Designing a minibinder for ribosomal protein L17

How can a small protein grip a surface where greasy side chains lie among charged ones? Covering nonpolar groups is generally favorable, but taking water away from a charge is costly unless a partner replaces it. This site on the 50S ribosomal protein L17 of Spirochaetota poses that problem.

The target sequence is: MRHRVTVKKFNKTSAHKKAMFNNMITSLFKYEKIETTKEKGRALKQLADKLIYRAKVDNVHNRRLVSKYVKDKAILAKLFKDIAPKYANKNGGFVRKILSYKRFGDGADMCIVMLCDSDSSSANKTEAK

The starting binder, 91 residues long, is: DPSSRDYNIFVYEIKEGGRIKYYIVIIIRLGENGIPLPYLRIFVYIWDDEKKEILAQKVYEGVPYEDAERVRKEALEKALKKLEEIKKAQQ

Folding the sequences together gives this model.
Amino acid sequence: MRHRVTVKKFNKTSAHKKAMFNNMITSLFKYEKIETTKEKGRALKQLADKLIYRAKVDNVHNRRLVSKYVKDKAILAKLFKDIAPKYANKNGGFVRKILSYKRFGDGADMCIVMLCDSDSSSANKTEAK
Amino acid sequence: DPSSRDYNIFVYEIKEGGRIKYYIVIIIRLGENGIPLPYLRIFVYIWDDEKKEILAQKVYEGVPYEDAERVRKEALEKALKKLEEIKKAQQ
């Protein structure tokens, strides 16, 4: 089962890596767009899609599950009250990854991870024909 | 520190036929490793979302902090013009 394997990879035994990843997911929900490496961006997108899906149903069970990753109470509330309701008509694809330039110095492949456009205004938009 | 951020990201969606076809991404870098830069670095690129590739990019170096919004708006205007040039050249 792909979900179980993916979660297992994110929850490696390193407490430092887990805390860093929880901070990234919290930042994604706080700012709705973040820059990270390509590899971390893939993992982040997968987790963020799952958390938004869970947050569409606001109950004690789902808040407990999501709180394992989103420790900031204000951002947890934002996810359940503001972010997730915007995707009421979607069953997936809440998070997008856009490749970016290589980082100067070490040449790391970078990406932007962001929340997708929804029926309500949640992201910057520029209209063109 | 979650309250401290080394960059700001602006994403502009370019829709054609009701579908996003391009993004213009502007990244304003104001710090590295939590240390403020003396001047901003503004990175701009055009992403083709169908081809999954960068069509064009530009870096603005040495930007004073008070000029950030002005330069971002100019960069967006130039990126939009560049996108139109690229689209014409592809026809």
């Amino acid at each position: 089962m792909r979900h179980r394997v993916t979660v297992k990879k994110f929850n490696k035994t390193s407490a430092h890596k887990k805390a860093m990843f929880n901070n990234m997911i919290t930042s994604l929900f706080k700012y709705e767009k973040i820059e990270t490496t390509k590899e971390k961006g893939r993992a982040l997108k997968q987790l963020a899609d799952k958390l938004i899906y869970r947050a569409k149903v606001d109950n004690v069970h789902n808040r407990r599950l999501v709180s394992k990753y989103v420790k900031d109470k204000a951002i947890l509330a934002k996810l359940f009250k503001d972010i997730a309701p915007k995707y009421a008509n979607k069953n997936g694809g809440f998070v997008r990854k856009i490749l970016s330039y290589k980082r100067f110095g070490d040449g790391a492949d970078m990406c932007i991870v962001m929340l997708c456009d929804s029926d309500s205004s949640s992201a910057n938009k520029t209209e063109a024909k | 520190d979650p309250s401290s951020r080394d960059y700001n990201i602006f994403v502009y969606e370019i829709k054609e036929g009701g579908r996003i076809k391009y993004y213009i991404v502007i990244i304003i870098r104001l710090g590295e490793n939590g240390i403020p830069l003396p001047y901003l670095r503004i990175f701009v690129y055009i992403w083709d979302d169908e081809k999954k590739e960068i069509l064009a990019q530009k870096v603005y170096e040495g930007v004073p902090y008070e000029d950030a919004e002005r330069v971002r708006k100019e960069a967006l205007e130039k990126a939009l013009k560049k996108l139109e040039e690229i689209k014409k050249a592809q026809q």

Every structure here is computed, and each outcome reflects a model's rating of the interface, not a measurement. Each round mutates the baseline, the best binder so far.

What does Val11Gln + Tyr12Lys do to the binder's first strand, where Val11 rests against target Lys33 and Met114, and Tyr12 against target Thr126?

Result: Predicted affinity falls sharply, and no reliable pose emerges. Losing valine's nonpolar contact may be responsible, though the new lysine could contribute.

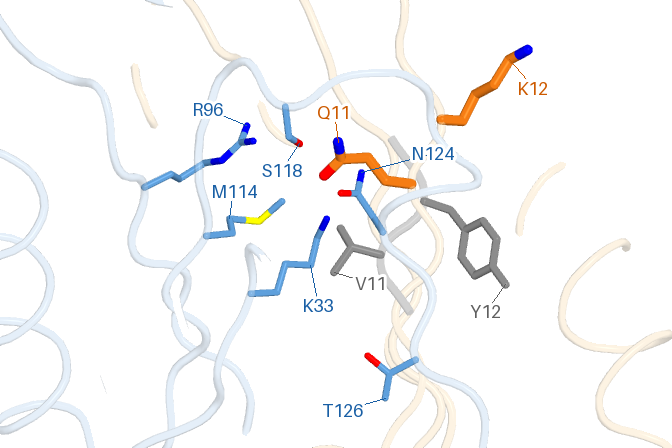
Val11Gln + Tyr12Lys near target Lys33, Met114 and Thr126, with old side chains gray, new ones orange and target residues blue. The close-ups each come from a single predicted structure, whose polar contacts are dashed; the discussion ignores those that don't recur across predictions.

How does Arg5Ser + Tyr23Glu + Gln57Tyr fare? Arg5 touches target Tyr31 and hydrogen-bonds to the Lys33 backbone. Tyr23 hydrogen-bonds to target Arg96 and covers Ile98 and Met114, while Gln57 grazes target Tyr101.

Result: This is a far poorer predicted binder, with no dependable placement. Glutamate may suit the nonpolar patch badly, but the three effects cannot be separated.

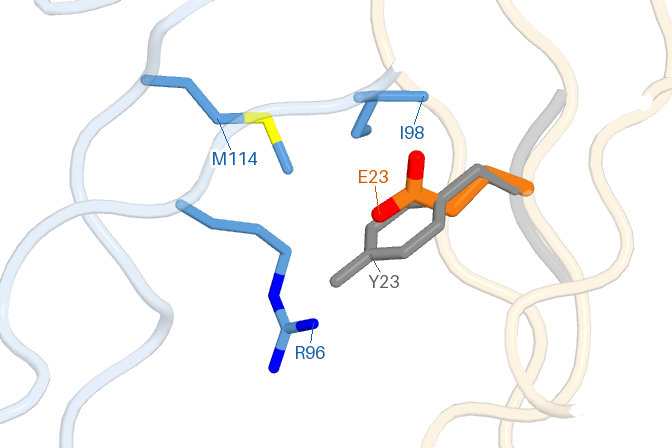
Tyr23Glu, overlaid on the earlier pose, beside target Arg96, Ile98 and Met114.

What follows from Ser4Pro + Phe43Asn? Ser4, in the N-terminal loop, has no steady partner, and Phe43, on the third strand, leans on target Tyr101.

Result: Predicted affinity rises, and both mutations enter the baseline. In a shifted pose, Pro4 meets target Tyr31 and Ile34, Asn43 hydrogen-bonds to target Tyr101, and binder Asp1 engages target Thr36 and Lys40. Proline's rigid ring may help position the loop.

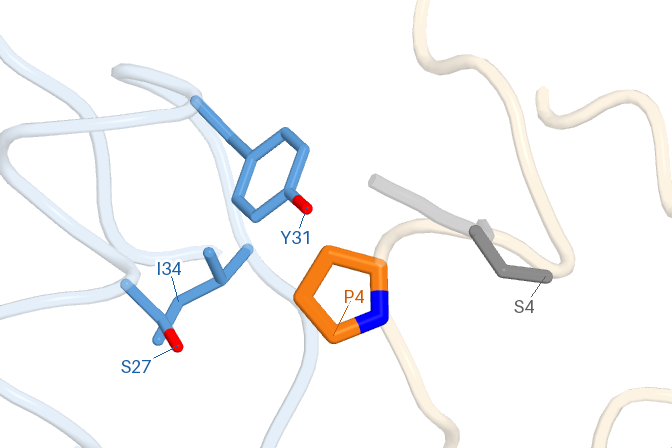
Ser4Pro near target Tyr31 and Ile34, with the old binder overlaid on the new pose.

Does Asp1Glu + Phe10Leu matter? Asp1 hydrogen-bonds to target Thr36 and forms a salt bridge with Lys40, whereas first-strand Phe10 has no lasting contact.

Result: Predicted affinity is about level, so the baseline stays. Glutamate keeps both polar links and reaches target Met24, suggesting that either acid fits.

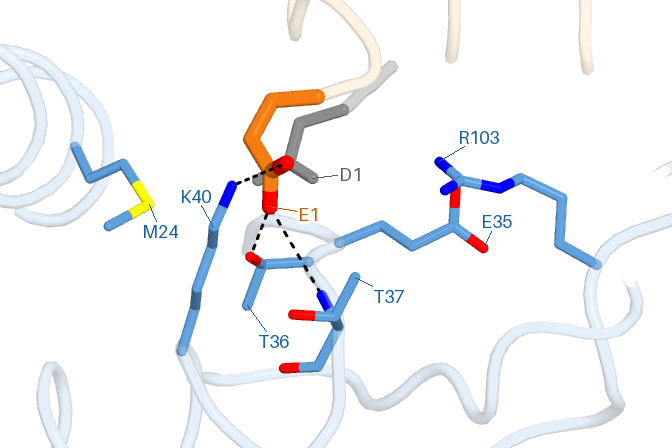
Asp1Glu beside target Met24, Thr36 and Lys40.

What about Tyr7Thr + Val11Ile on the first strand? Tyr7 lies against target Ile34 and Glu35, hydrogen-bonding to the latter's backbone, and Val11 contacts target Lys33 and Met114.

Result: The predicted loss is large. Ile11 keeps valine's partners, but Thr7 only brushes target Glu35 and binder Asp1 releases target Thr36. The missing tyrosine seems the likelier cause.

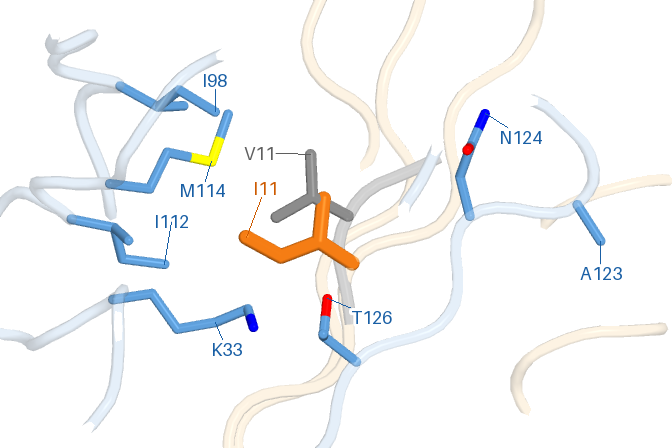
Val11Ile near target Lys33, Ile98 and Met114.

How does the same strand take Asn8Lys + Ile9Gln? Asn8 has no stable contact, while Ile9 nestles among target Lys33, Ile34 and Ile112.

Result: Predicted affinity drops steeply. Lys8 finds no partner and Gln9 retains only target Ile112, suggesting that an amide substitutes poorly for hydrocarbon here.

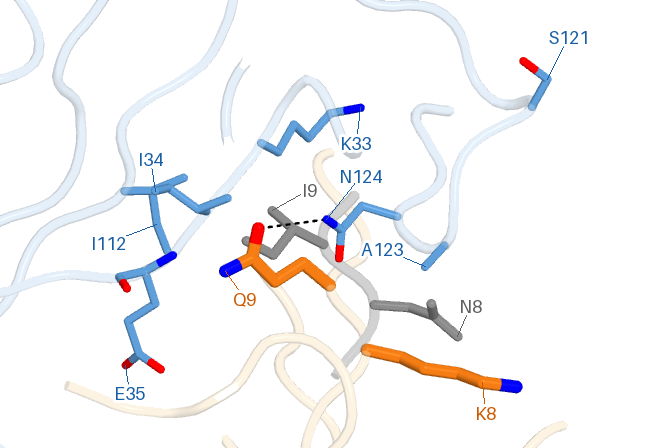
Asn8Lys + Ile9Gln near target Lys33, Ile34 and Ile112.

What if the pairing is Ile9Gln + Tyr12Gln, replacing that isoleucine and a tyrosine now touching target Ala123?

Result: A large predicted loss follows. The pose moves, Gln12 sits free, and Gln9 hydrogen-bonds to the target's Lys33 backbone. Both Gln9 variants lose contact with target Ile34, packing that a new hydrogen bond apparently cannot replace.

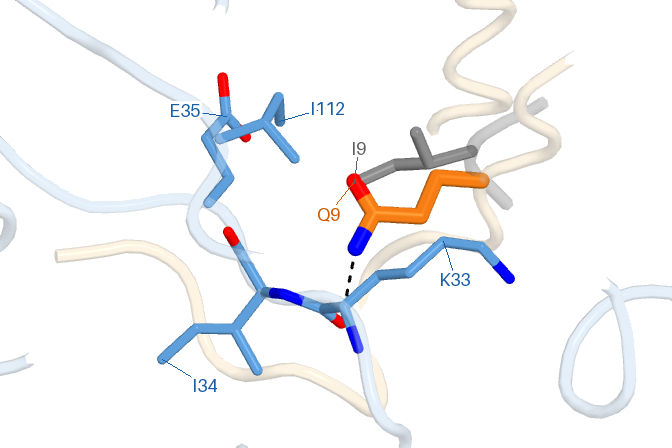
Ile9Gln among target Lys33, Ile34, Glu35 and Ile112.

Where does Glu13Thr + Val25Arg lead? First-strand Glu13 skims target Cys116 and Thr126, and second-strand Val25 presses on target Ile112.

Result: The variant is a much poorer predicted binder, without a trustworthy pose. A long, charged arginine probably fits badly against isoleucine.

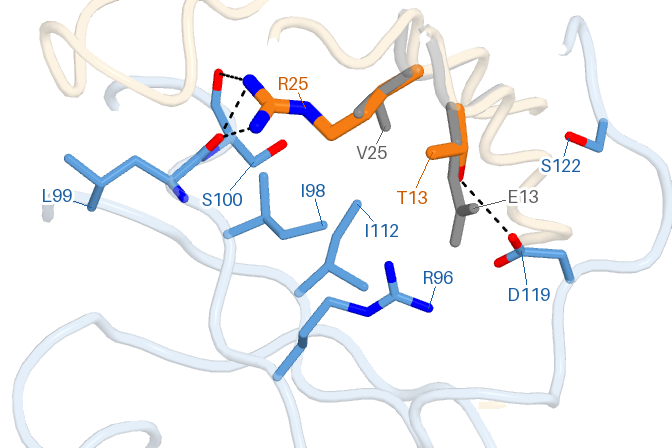
Glu13Thr + Val25Arg near target Ile98, Leu99 and Ile112.

What comes of Val11Asp + Tyr45Lys + Leu76Trp? Val11 meets target Lys33 and Met114. Third-strand Tyr45 spans target Leu99, Ser100 and Tyr101, hydrogen-bonding to the Leu99 backbone. Leu76, in the binder's helix, has no regular target partner.

Result: Predicted affinity plunges, and the pose is uncertain. Charging two packing positions is a plausible cause, although tryptophan might also disturb the fold.

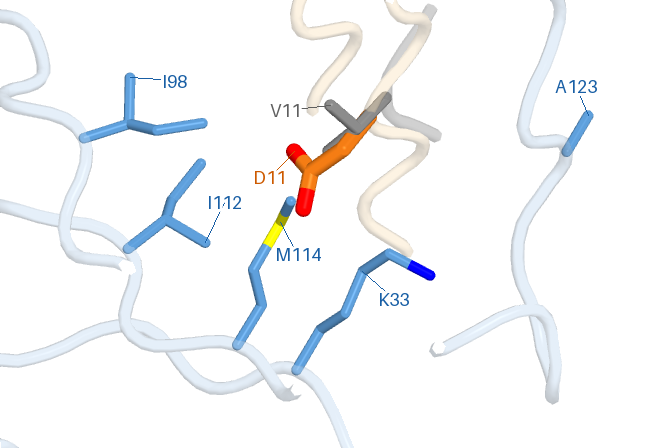
Val11Asp, overlaid on the earlier pose, near target Lys33 and Met114.

How does Glu13Lys + Val25Lys compare, again replacing light contact with target Cys116 and Thr126 and packing against target Ile112?

Result: The predicted loss is severe, with no convincing pose. Both positive replacements at binder position 25 accompany losses, suggesting a nonpolar preference, though position 13 changes each time.

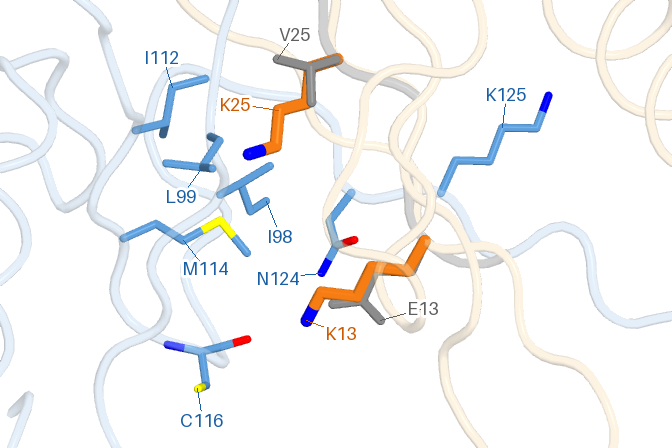
Glu13Lys + Val25Lys, overlaid on the earlier pose, near target Ile112 and Cys116.

What happens with Pro4Ser + Glu13Asn, given that Pro4 sits against target Tyr31 and Ile34 and Glu13 skims target Cys116 and Thr126?

Result: Predicted affinity falls. Ser4 scarcely reaches target Tyr31, Asn13 grazes target Ala123 and Asn124, and binder Asp1 loses target Thr36 and Lys40. This supports the idea that proline organizes the loop.

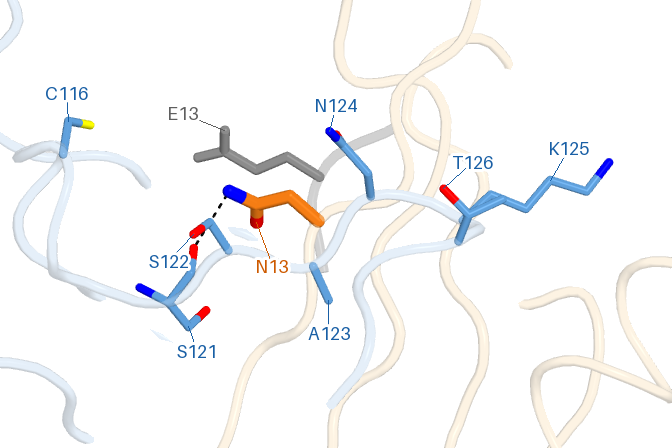
Glu13Asn near target Cys116, Ala123, Asn124 and Thr126.

What is the effect of Tyr7Arg + Tyr12Asn, when Tyr7 holds target Ile34 and Glu35 and Tyr12 touches target Ala123?

Result: This is a poorer predicted binder. The pose shifts and neither new residue keeps a contact. Arginine might have paired with target Glu35, but opposite charge alone seems insufficient.

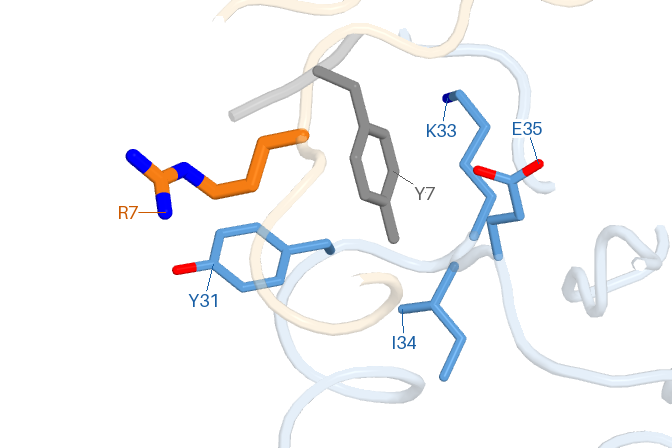
Tyr7Arg beside target Tyr31, Ile34 and Glu35.

How does Ile14Lys + Trp47Met play out? First-strand Ile14 lacks a steady partner, and third-strand Trp47 covers target Ile98 and Leu99.

Result: A predicted gain makes this the baseline. Met47 keeps both partners and adds target Tyr101. As the pose adjusts, binder Val11 reaches target Ile98 and binder Ile54 reaches target Leu99. Methionine's flexibility may help, but neither mutation is tested alone.

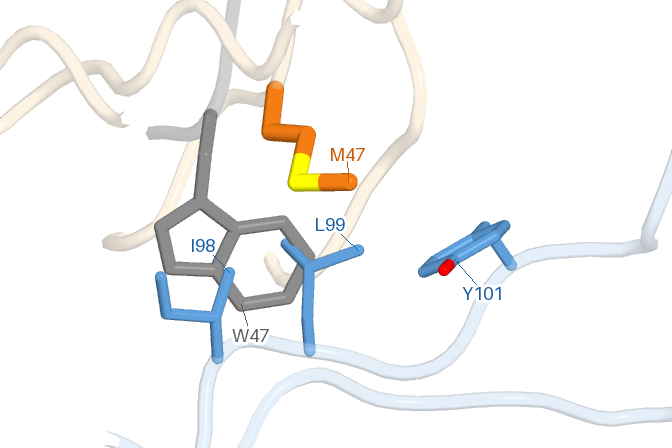
Trp47Met beside target Ile98, Leu99 and Tyr101.

What does Arg29His + Ile54Leu change? Second-strand Arg29 forms a salt bridge with target Glu35, and fourth-strand Ile54 rests on target Leu99 and Tyr101.

Result: Predicted affinity falls a long way. Histidine, shorter and mostly neutral, loses the bridge, while the differently branched leucine only grazes isoleucine's partners. Either could explain the loss.

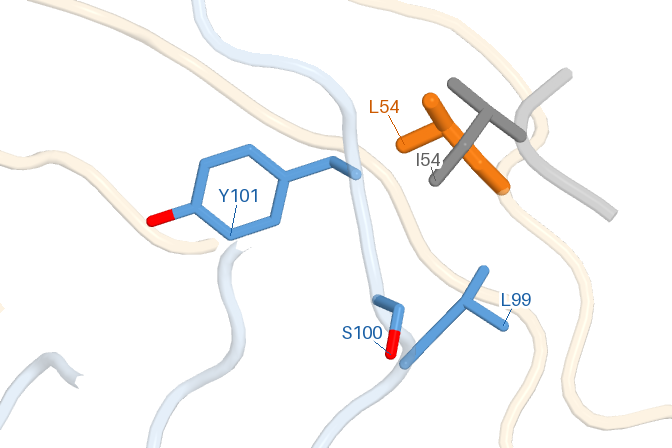
Ile54Leu beside target Leu99, Ser100 and Tyr101.

What about Asn8Ile + Val11Asn, with Asn8 now touching target Ala123 and Val11 contacting target Lys33, Ile98 and Met114?

Result: It is a far poorer predicted binder. In an altered pose, Ile8 finds target Tyr31, but Asn11 leaves valine's patch and merely brushes target Ser122. Binder position 11 again appears to prefer hydrocarbon.

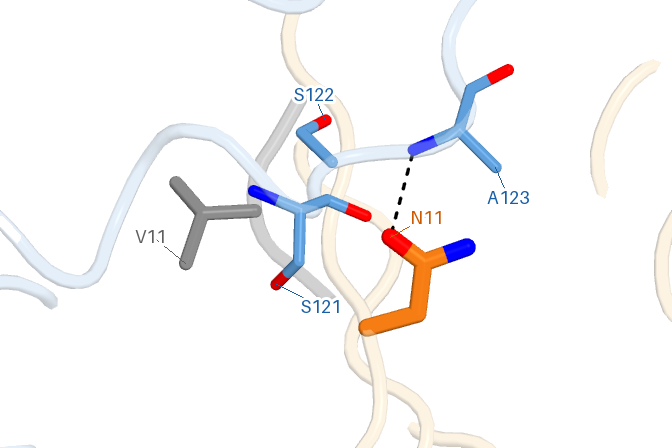
Val11Asn near target Ser122 and Ala123, with the old binder overlaid on the new pose.

Where does Phe10His + Ile46Val + Met47Trp take the design? Strand residues Phe10 and Ile46 have no persistent target contacts, while Met47 touches target Ile98, Leu99 and Tyr101.

Result: This better predicted binder becomes the baseline. The pose shifts, placing Trp47 on target Leu99 and Ser100. Binder Val25 and Tyr45 gain target Leu99, and binder Arg29 hydrogen-bonds to target Tyr101. Swaps in both directions at position 47 accompany gains, so the contacts do not reveal which mutation helps.

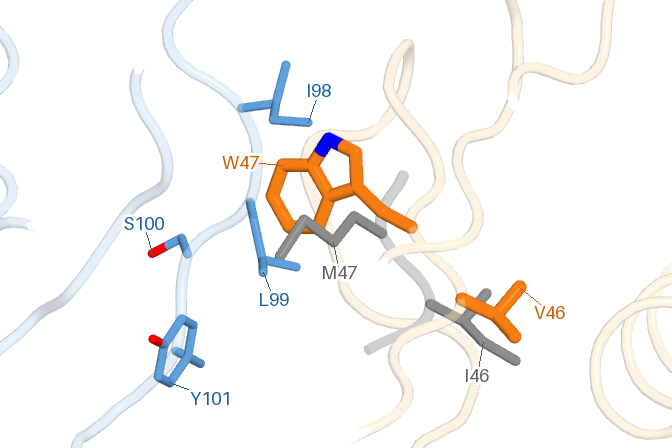
Ile46Val + Met47Trp near target Leu99, Ser100 and Tyr101.

How does Asp1Thr + Tyr12Asp + Leu80Val fare? Asp1 links to target Thr36 and Lys40, while neither Tyr12 nor helical Leu80 currently has a steady target partner.

Result: A large predicted loss leaves the placement unresolved. Threonine cannot form the salt bridge, which may matter, though the other mutations could act indirectly.

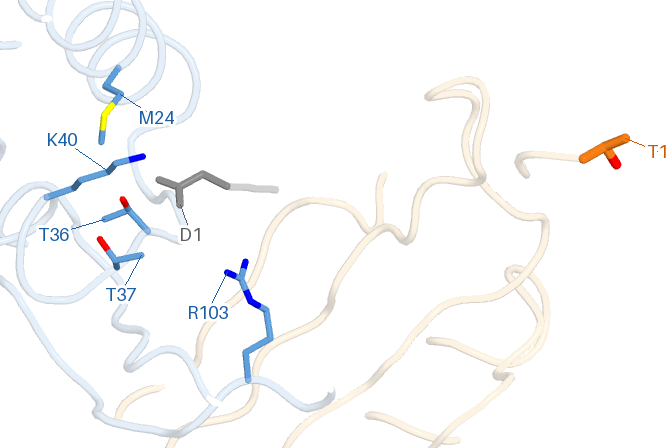
Asp1Thr, overlaid on the earlier pose, near target Thr36 and Lys40.

What does Asp1Ala + Lys14Arg + Ile27Glu bring? Asp1 holds target Thr36 and Lys40, Lys14 has no fixed partner, and second-strand Ile27 lightly touches target Glu35, Tyr101 and Ile112.

Result: Predicted affinity falls heavily, with no credible pose. Alanine cannot make aspartate's polar links, and the new glutamate may repel target Glu35.

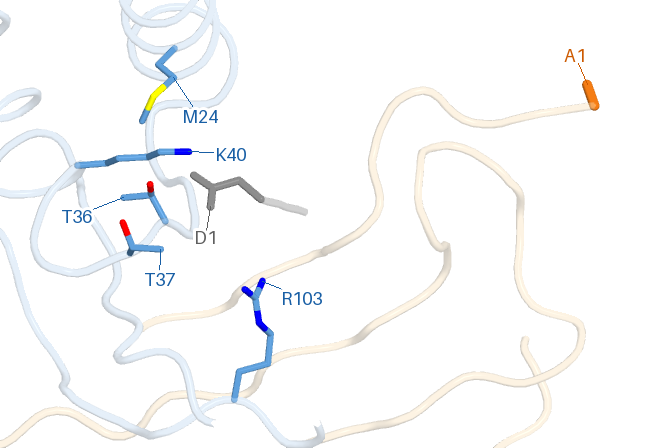
Asp1Ala, overlaid on the earlier pose, near target Thr36 and Lys40.

The best design comes from round sixteen and is a far better predicted binder than the start, with a confidently modelled interface. It carries Ser4Pro + Phe10His + Ile14Lys + Phe43Asn + Ile46Val, and position 47 is tryptophan again.

Its sequence is: DPSPRDYNIHVYEKKEGGRIKYYIVIIIRLGENGIPLPYLRINVYVWDDEKKEILAQKVYEGVPYEDAERVRKEALEKALKKLEEIKKAQQ

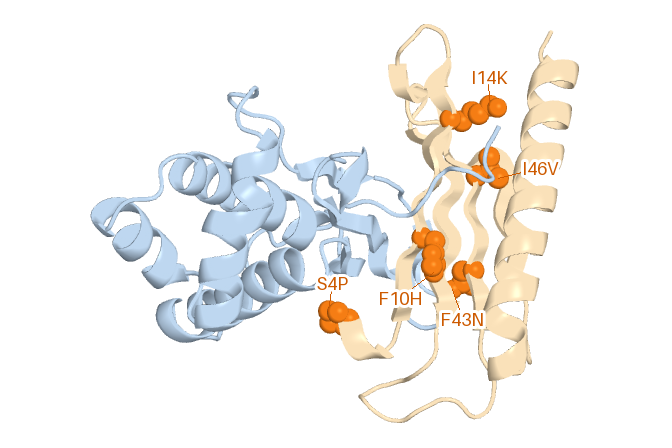
The final complex, with the target pale blue, the binder pale orange and side chains that differ from the start as orange spheres.

For this target, the predictions favor a nonpolar center. Branched hydrocarbons at binder positions 9, 11, 25 and 54 cover target Ile34, Ile98, Leu99, Ile112 and Met114, assisted by binder Tyr45 and either tryptophan or methionine at 47. Binder Tyr7 and Tyr23 combine packing with hydrogen bonds, to the target's Glu35 backbone and Arg96 respectively.

Around that center, they favor an acid at binder position 1 for target Thr36 and Lys40, proline at 4 against target Tyr31 and Ile34, and arginine at 29 for target Glu35. Because the mutations come in groups, these preferences remain inferences. The predictions argue against removing those outer anchors, placing an acid at binder position 27, or putting polar or charged side chains at 9, 11 and 25.